# Substitutions in a minibinder against a STAS/SEC14 domain-containing protein

The target was a STAS/SEC14 domain-containing protein from Gammaproteobacteria.

Target sequence: MLRIAPFKSDAEHVVPLEVDGEIGAQDFSNIVSTIEKRLEQHDTLRLYVEIKSLGGMSASTVFSELKDSIKHWDRFDKLAVVTDVEGVRTATTVIDKLAPKLECKTYRFDERESARQWVTA

Starting minibinder sequence: MSEEMKKLKEYLIKLAGSSGDAYDPDFIEQVEKWGDLIDKEAKDEEDRERLYKEFEKTMDRVEEAFKKNQ

Here is the predicted structure of the unmutated complex.
Amino acid sequence: MLRIAPFKSDAEHVVPLEVDGEIGAQDFSNIVSTIEKRLEQHDTLRLYVEIKSLGGMSASTVFSELKDSIKHWDRFDKLAVVTDVEGVRTATTVIDKLAPKLECKTYRFDERESARQWVTA
Amino acid sequence: MSEEMKKLKEYLIKLAGSSGDAYDPDFIEQVEKWGDLIDKEAKDEEDRERLYKEFEKTMDRVEEAFKKNQ
């Protein structure tokens, strides 16, 4: 399941997401629609994503589907990924090292406050 | 670090040298497999952190290999 999560900050340019298990087609559609609406209101967005589990989905598949679905990746400047799933952490690290315009950082769940501070800074 | 991880490290460095796309799904899939091996092989939390640091060092080399072929 993928949904808009509660977020401690009133930062409207940060889209807070929670992933807990397999992501369905309706979940992808809802998030894409939300992102597109936020881009009407803001020149750039940031993503804050808590991932508890992907339910057997691969991180590479999720990134590929998001890359194909989101048409304006140049309008995102920060991605914070909170997870203890190591495959997600390594995938995020490679995207950060190789993608010059999007800053990506991973945090463990016991570091969530640091992730929230970084993504709103 | 296991022999499987060592082979994957060498393979990733070769792929970085031949890839022109930072978002290549095949490359990301191999990096994810490394993370999956850390989850599978780590004996405790300290071992997990050690293996992840070895991954990060390898990614510095991968980044250098990628830039040399740009």

All structures and binding effects described here were predicted by computation, and none was measured.

## Candidate 1: Y23R

Y23R scored below the starting design, which served as the first baseline. In a binder loop, Y23 had rested against target K67 and A99, whereas the arginine variant could not be placed reliably on the target. Trading an aromatic ring for a flexible, positive side chain probably cost packing and may have brought repulsion from the lysine.

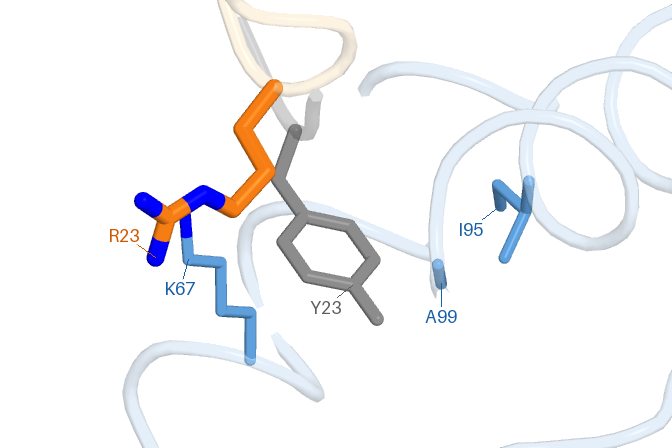
Y23R overlaid on the baseline pose, with the old side chain in gray, the new one in orange, and target K67, I95 and A99 in blue. Only one of the repeated predictions is pictured each time, with dashes for its possible hydrogen bonds; the description keeps to bonds found in a majority of the models.

## Candidate 2: D21G+E32Q

D21G+E32Q was predicted to weaken binding. Binder loop residue D21 had only grazed target K67, but E32, in helix 2, had lain against target S58, A59 and G87 and hydrogen-bonded to the backbone of A59 and S60. The variant's position was uncertain. Neutral glutamine may hold backbone NH groups less well than a carboxylate does, although glycine could also have loosened the loop.

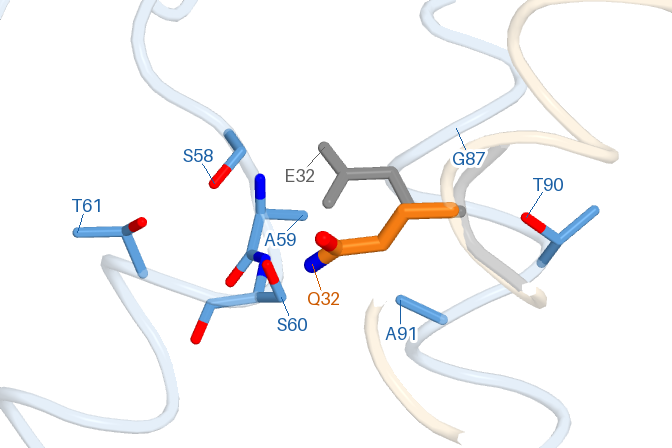
E32Q superimposed on the baseline pose, near target S58, A59, S60 and G87.

## Candidate 3: F55I

Predicted affinity was lower with F55I. From binder helix 3, F55 had covered target T90 and T93, and no dependable complex emerged with isoleucine. Both side chains are hydrophobic, so shape was the likely issue: a short, branched group may not span two threonines as a flat ring can.

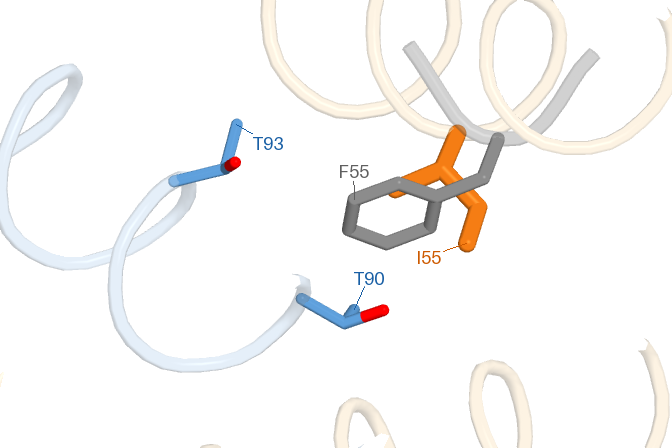
F55I beside target T90 and T93.

## Candidate 4: F27Y+D39E

F27Y+D39E, both in binder helix 2, scored below the baseline. F27 had contacted target V94, while D39 had sat against target E86 and hydrogen-bonded to its backbone despite their like charges. The new contacts could not be established. An added hydroxyl beside valine or a longer reach at the backbone bond might each have been unfavorable.

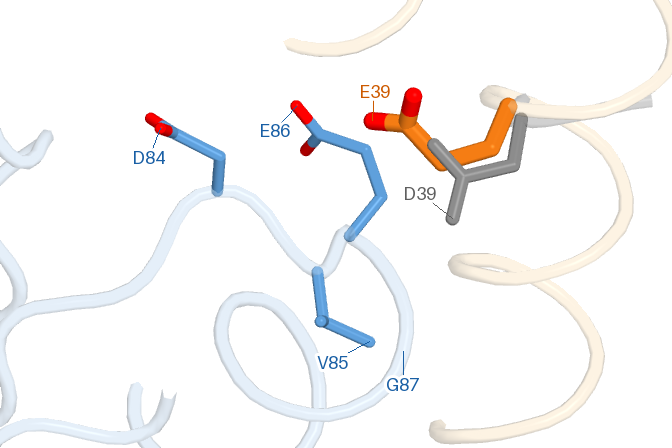
D39E laid over the baseline pose, with target D84, V85, E86 and G87.

## Candidate 5: E45T

E45T left predicted affinity about the same and was not kept. In binder helix 3, E45 had formed a salt bridge with target R108, whereas threonine made no lasting contact. The bridge apparently contributed little, as is common when water competes for both charges.

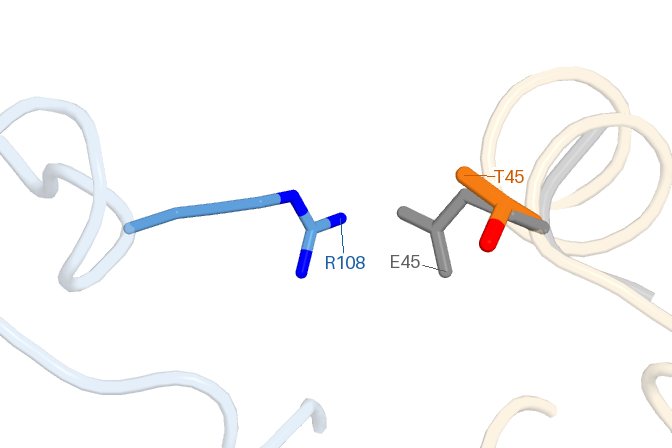
E45T and target R108.

## Candidate 6: D39I

D39I was predicted to weaken binding. Isoleucine removed a negative charge near target E86, but also left this binder side chain unable to hydrogen-bond to that residue's backbone. The variant had no well-defined placement. Because D39 alone changed, the result suggested that its compact, polar fit was worth more than relief from repulsion.

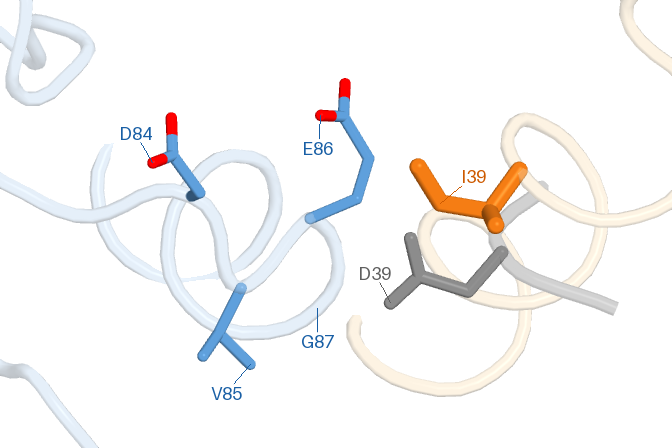
D39I next to target D84, V85, E86 and G87.

## Candidate 7: Y23E

With Y23E, the binder scored below the baseline. The ring that had met target K67 and A99 was gone, and no trustworthy arrangement was found. Glutamate could in principle pair with the lysine, yet both charges had now fared poorly here, pointing to a need for aromatic packing.

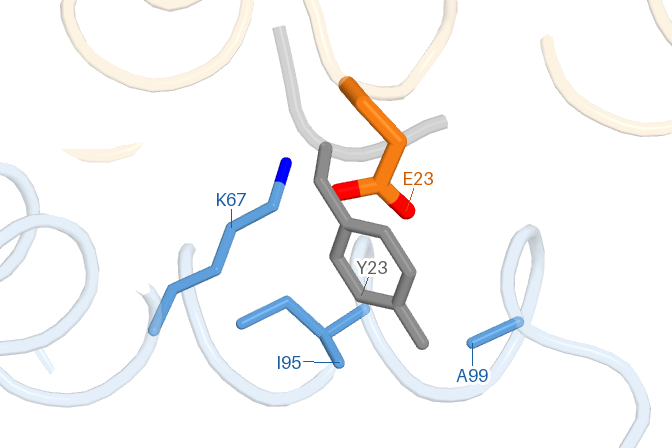
Y23E overlaid on the baseline pose, among target K67, I95 and A99.

## Candidate 8: E29N+G35N

Predicted affinity was lower for E29N+G35N. Both binder positions, in helix 2, had made only glancing contact: E29 with target S60, and G35 with target E86, G87 and T90. The asparagines' contacts remained unresolved. Glycine may have let the helix approach where a side chain would not fit, but its effect was not separated from that of E29N.

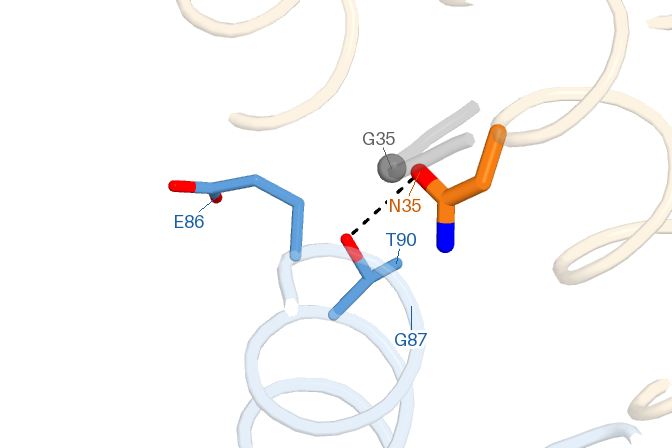
G35N facing target E86, G87 and T90.

## Candidate 9: D39R+D60F

D39R+D60F scored below the baseline. The pair replaced the binder aspartate that bonded to the backbone of target E86 and the one in helix 3 that formed a salt bridge with target K97. Arginine might seem a natural partner for E86, but no convincing complex supported that pairing. Losing either original interaction could explain the outcome.

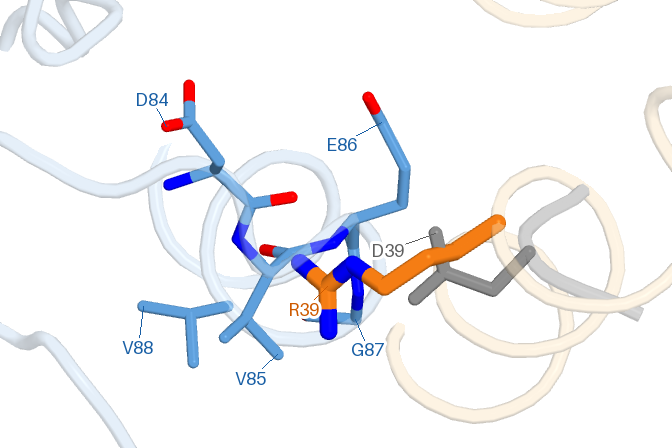
D39R superimposed on the baseline pose, along target residues D84 to V88.

## Candidate 10: Y23W+G35M

Y23W+G35M was predicted to weaken binding. Both binder residues grew, one beside target K67 and A99 and the other near target E86, G87 and T90, and the binding geometry became uncertain. Crowding at either site was plausible. Both replacements of G35 had now accompanied a decline, though neither was tested alone.

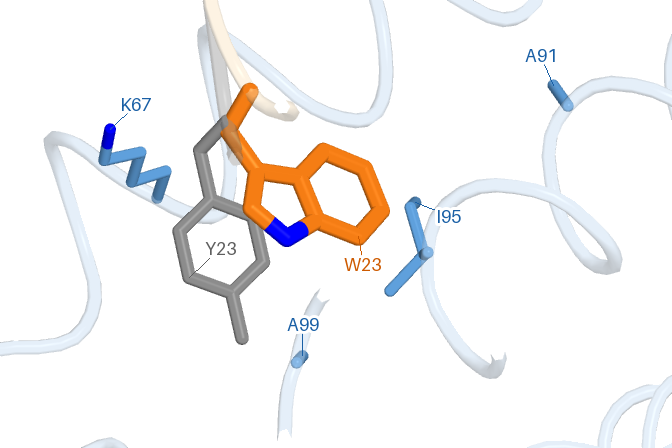
Y23W laid over the baseline pose, with target K67, A91, I95 and A99.

## Candidate 11: E32D

E32D gave lower predicted affinity. Aspartate kept the binder's charge but shortened the side chain by one carbon, and the variant could not be positioned with confidence. Glutamate's full length was probably needed to reach the backbone of target A59 and S60. Even a conservative substitution can upset hydrogen bonds, which depend on distance and direction.

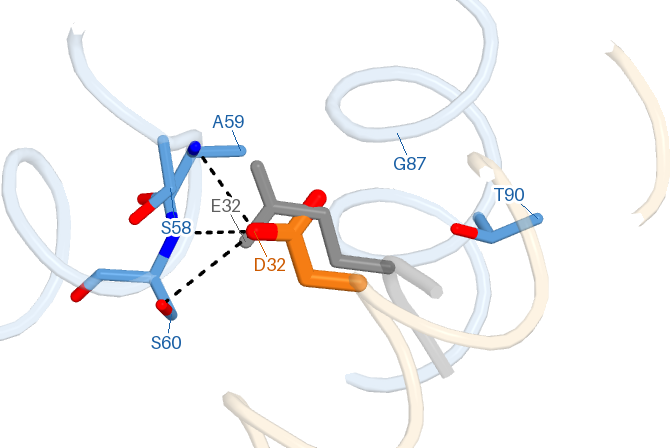
E32D near target S58, A59, S60 and G87.

## Candidate 12: S19P+Y23F

S19P+Y23F scored about level with the baseline, so the starting design stayed. Binder loop position 19 had no persistent target contact as either serine or proline. F23 lay against target I95 and A99, where tyrosine had met K67 and A99. In this setting, a similar ring without the hydroxyl seemed sufficient.

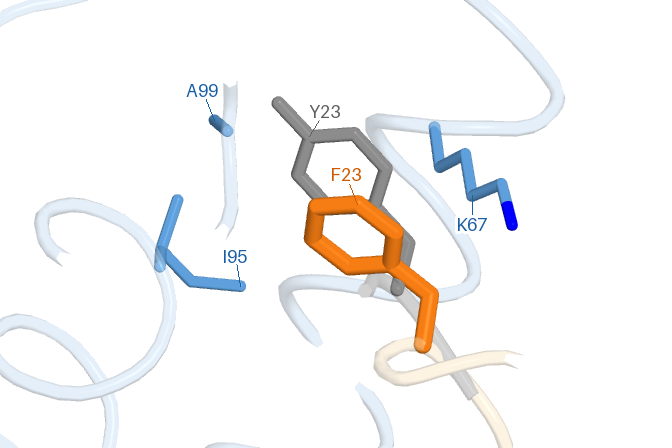
Y23F among target K67, I95 and A99.

## Candidate 13: A22V+M59Y

Predicted affinity was lower with A22V+M59Y. Binder loop residue A22 had touched target L98, and M59, in helix 3, had lain against target V94 and K97. No reliable picture of the new interface emerged. A rigid tyrosine may have fitted less well than flexible methionine, or branched valine may have disturbed the loop.

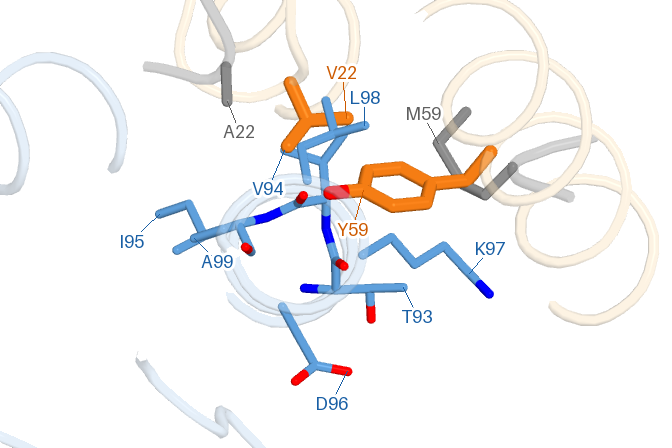
M59Y and A22V overlaid on the baseline pose, with target residues T93 to A99.

## Candidate 14: G20L+A22P

G20L+A22P scored far above the starting design and became the new baseline. In the binder loop, L20 made no sustained target contact, like the glycine before it, and P22 touched target L98 as alanine had. Elsewhere, binder Y23 gained a hydrogen bond to target W73, while binder E45 lost its bridge to target R108.

The substituted residues' own contacts did not explain the gain. Removing glycine and introducing proline both restrict a backbone, so the pair may have held the loop in a shape that presented Y23 better. Neither substitution could be credited alone.

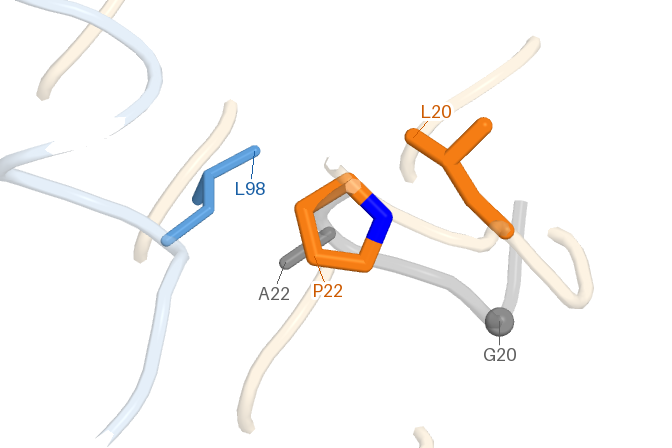
A22P and G20L with target L98.

## Candidate 15: Y23F

On the baseline carrying G20L+A22P, Y23F was predicted to weaken binding. Phenylalanine still met target K67 and I95 but lost the contact with A99 and the hydrogen bond to W73. Target R89 gained a salt bridge from binder E49 and packing from binder Y52, which evidently did not compensate.

The hydroxyl had seemed dispensable in S19P+Y23F. It probably mattered now because it had a partner in target W73, illustrating how a substitution's effect can depend on its neighbors.

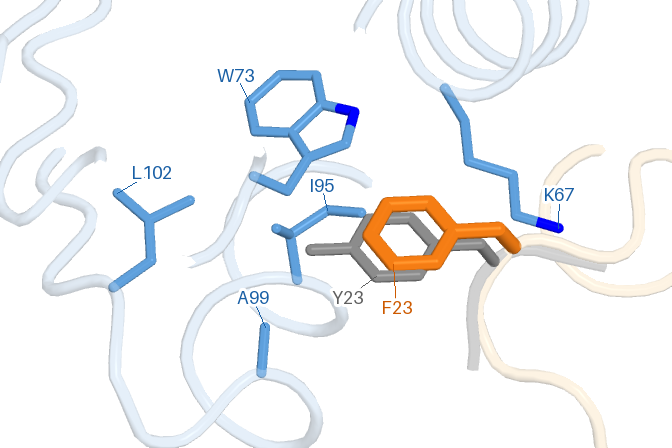
Y23F with target K67, W73, I95, A99 and L102.

## Candidate 16: K67R

K67R, at the binder's own K67 near the end of helix 3, left predicted affinity essentially unchanged and was not adopted. Lysine had made no stable target contact, whereas arginine hydrogen-bonded to the backbone of target K97. The cost of ordering a long side chain may have offset the new bond.

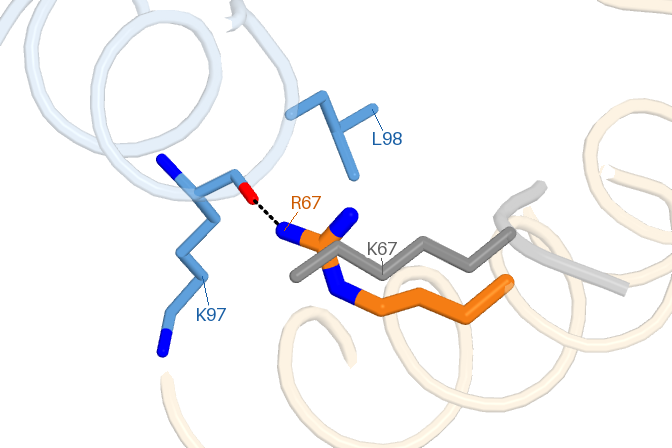
Binder K67R beside target K97 and L98.

## Candidate 17: I28L

I28L was predicted to strengthen binding greatly, and it joined G20L+A22P in the baseline. From binder helix 2, leucine contacted target S60 and I95, just as isoleucine had. Binder E32 added a hydrogen bond to target S60, binder E45 regained its bridge to target R108, and binder E49 came near the like charge of target E86.

Leucine branches farther from the backbone than isoleucine and generally suits helices better. It may have seated helix 2 more comfortably, improving the geometry of E32 one turn away.

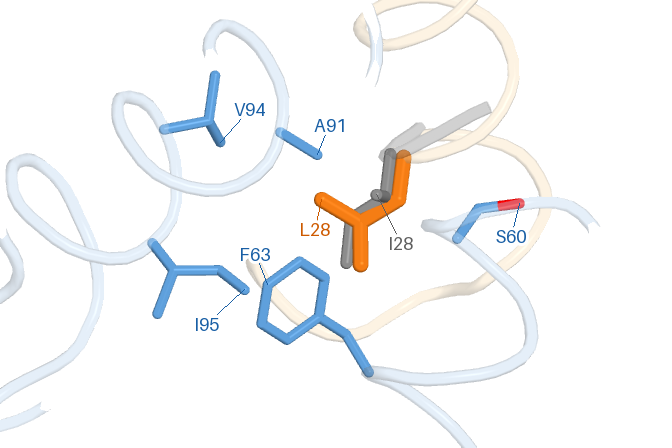
I28L among target S60, F63, A91, V94 and I95.

## Candidate 18: Y23F+K40R

Y23F+K40R scored far below the updated baseline. Binder F23 retained target K67 and I95 as neighbors but lost packing with W73 and A99, along with the hydrogen bond to W73. The bridge from binder E45 to target R108 also disappeared. Position 40, in binder helix 2, had no consistent target contact before or after. Y23F was therefore the likelier cause, although K40R could have added to the drop.

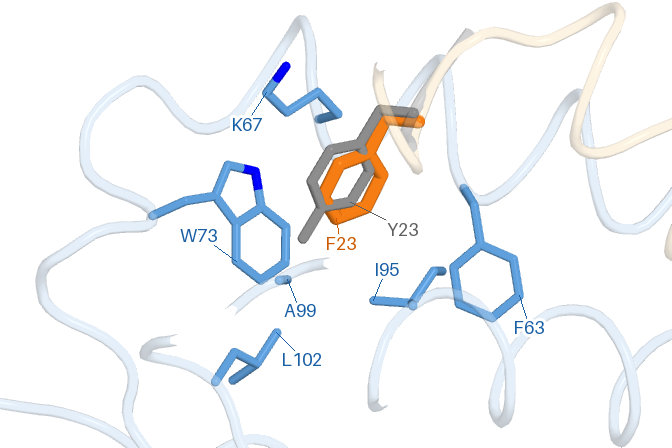
Y23F with target F63, K67, W73, I95, A99 and L102.

## Candidate 19: E63Y

Predicted affinity was lower with E63Y, and the baseline was retained. At this position in binder helix 3, both side chains lay against target K97 and L98, so the contacts offered no clear explanation. Glutamate's negative charge may simply have suited the nearby lysine better.

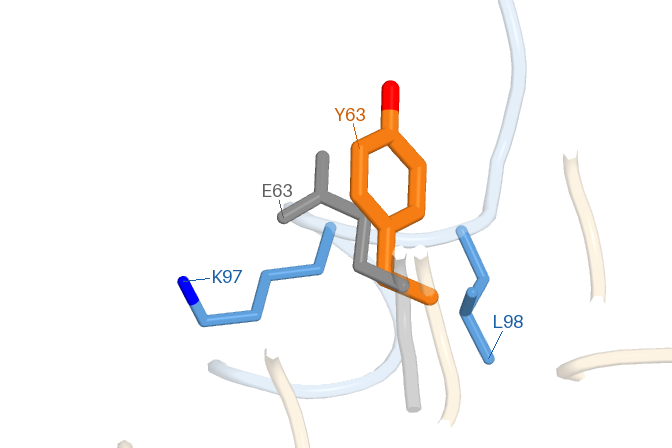
E63Y beside target K97 and L98.

## The resulting design

The best design overall carried G20L+A22P+I28L and scored far above the start, with a confidently predicted interface.

Final sequence: MSEEMKKLKEYLIKLAGSSLDPYDPDFLEQVEKWGDLIDKEAKDEEDRERLYKEFEKTMDRVEEAFKKNQ

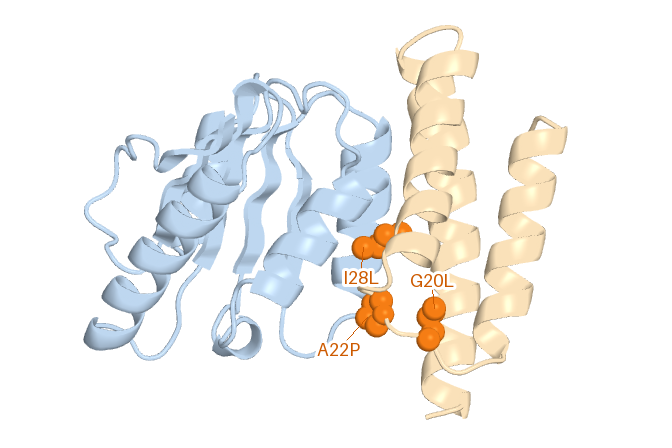
The whole final complex, with the target in pale blue, the binder in pale orange, and the side chains changed by G20L+A22P+I28L as orange spheres.

## What this target wanted from a binder

The predictions favored hydrophobic cover for target V94, I95, L98 and A99, supplied by binder P22, Y23, F27, L28, V31, M59 and F66. Tyrosine was preferred at position 23, probably because it offered both a ring and a hydroxyl for target W73. The large gains came from L20 and P22 together in the loop and from leucine at 28, all without a new target partner for the substituted residues. Binder Y52 and F55 extended the packing over target T90 and T93, with phenylalanine favored over isoleucine at 55.

Among polar contacts, the predictions favored two binder acids that bonded to the target backbone: glutamate at 32 for A59 and S60, and aspartate at 39 for E86. Removing the salt bridge at binder position 45 or adding a hydrogen bond at 67 made little difference.

The predictions argued against a charge at binder position 23, loss of its hydroxyl once it reached target W73, a shorter acid at 32, isoleucine at 39 and tyrosine at 63. Keeping binder G35, M59 and D60 also looked prudent, though that evidence came only from paired substitutions.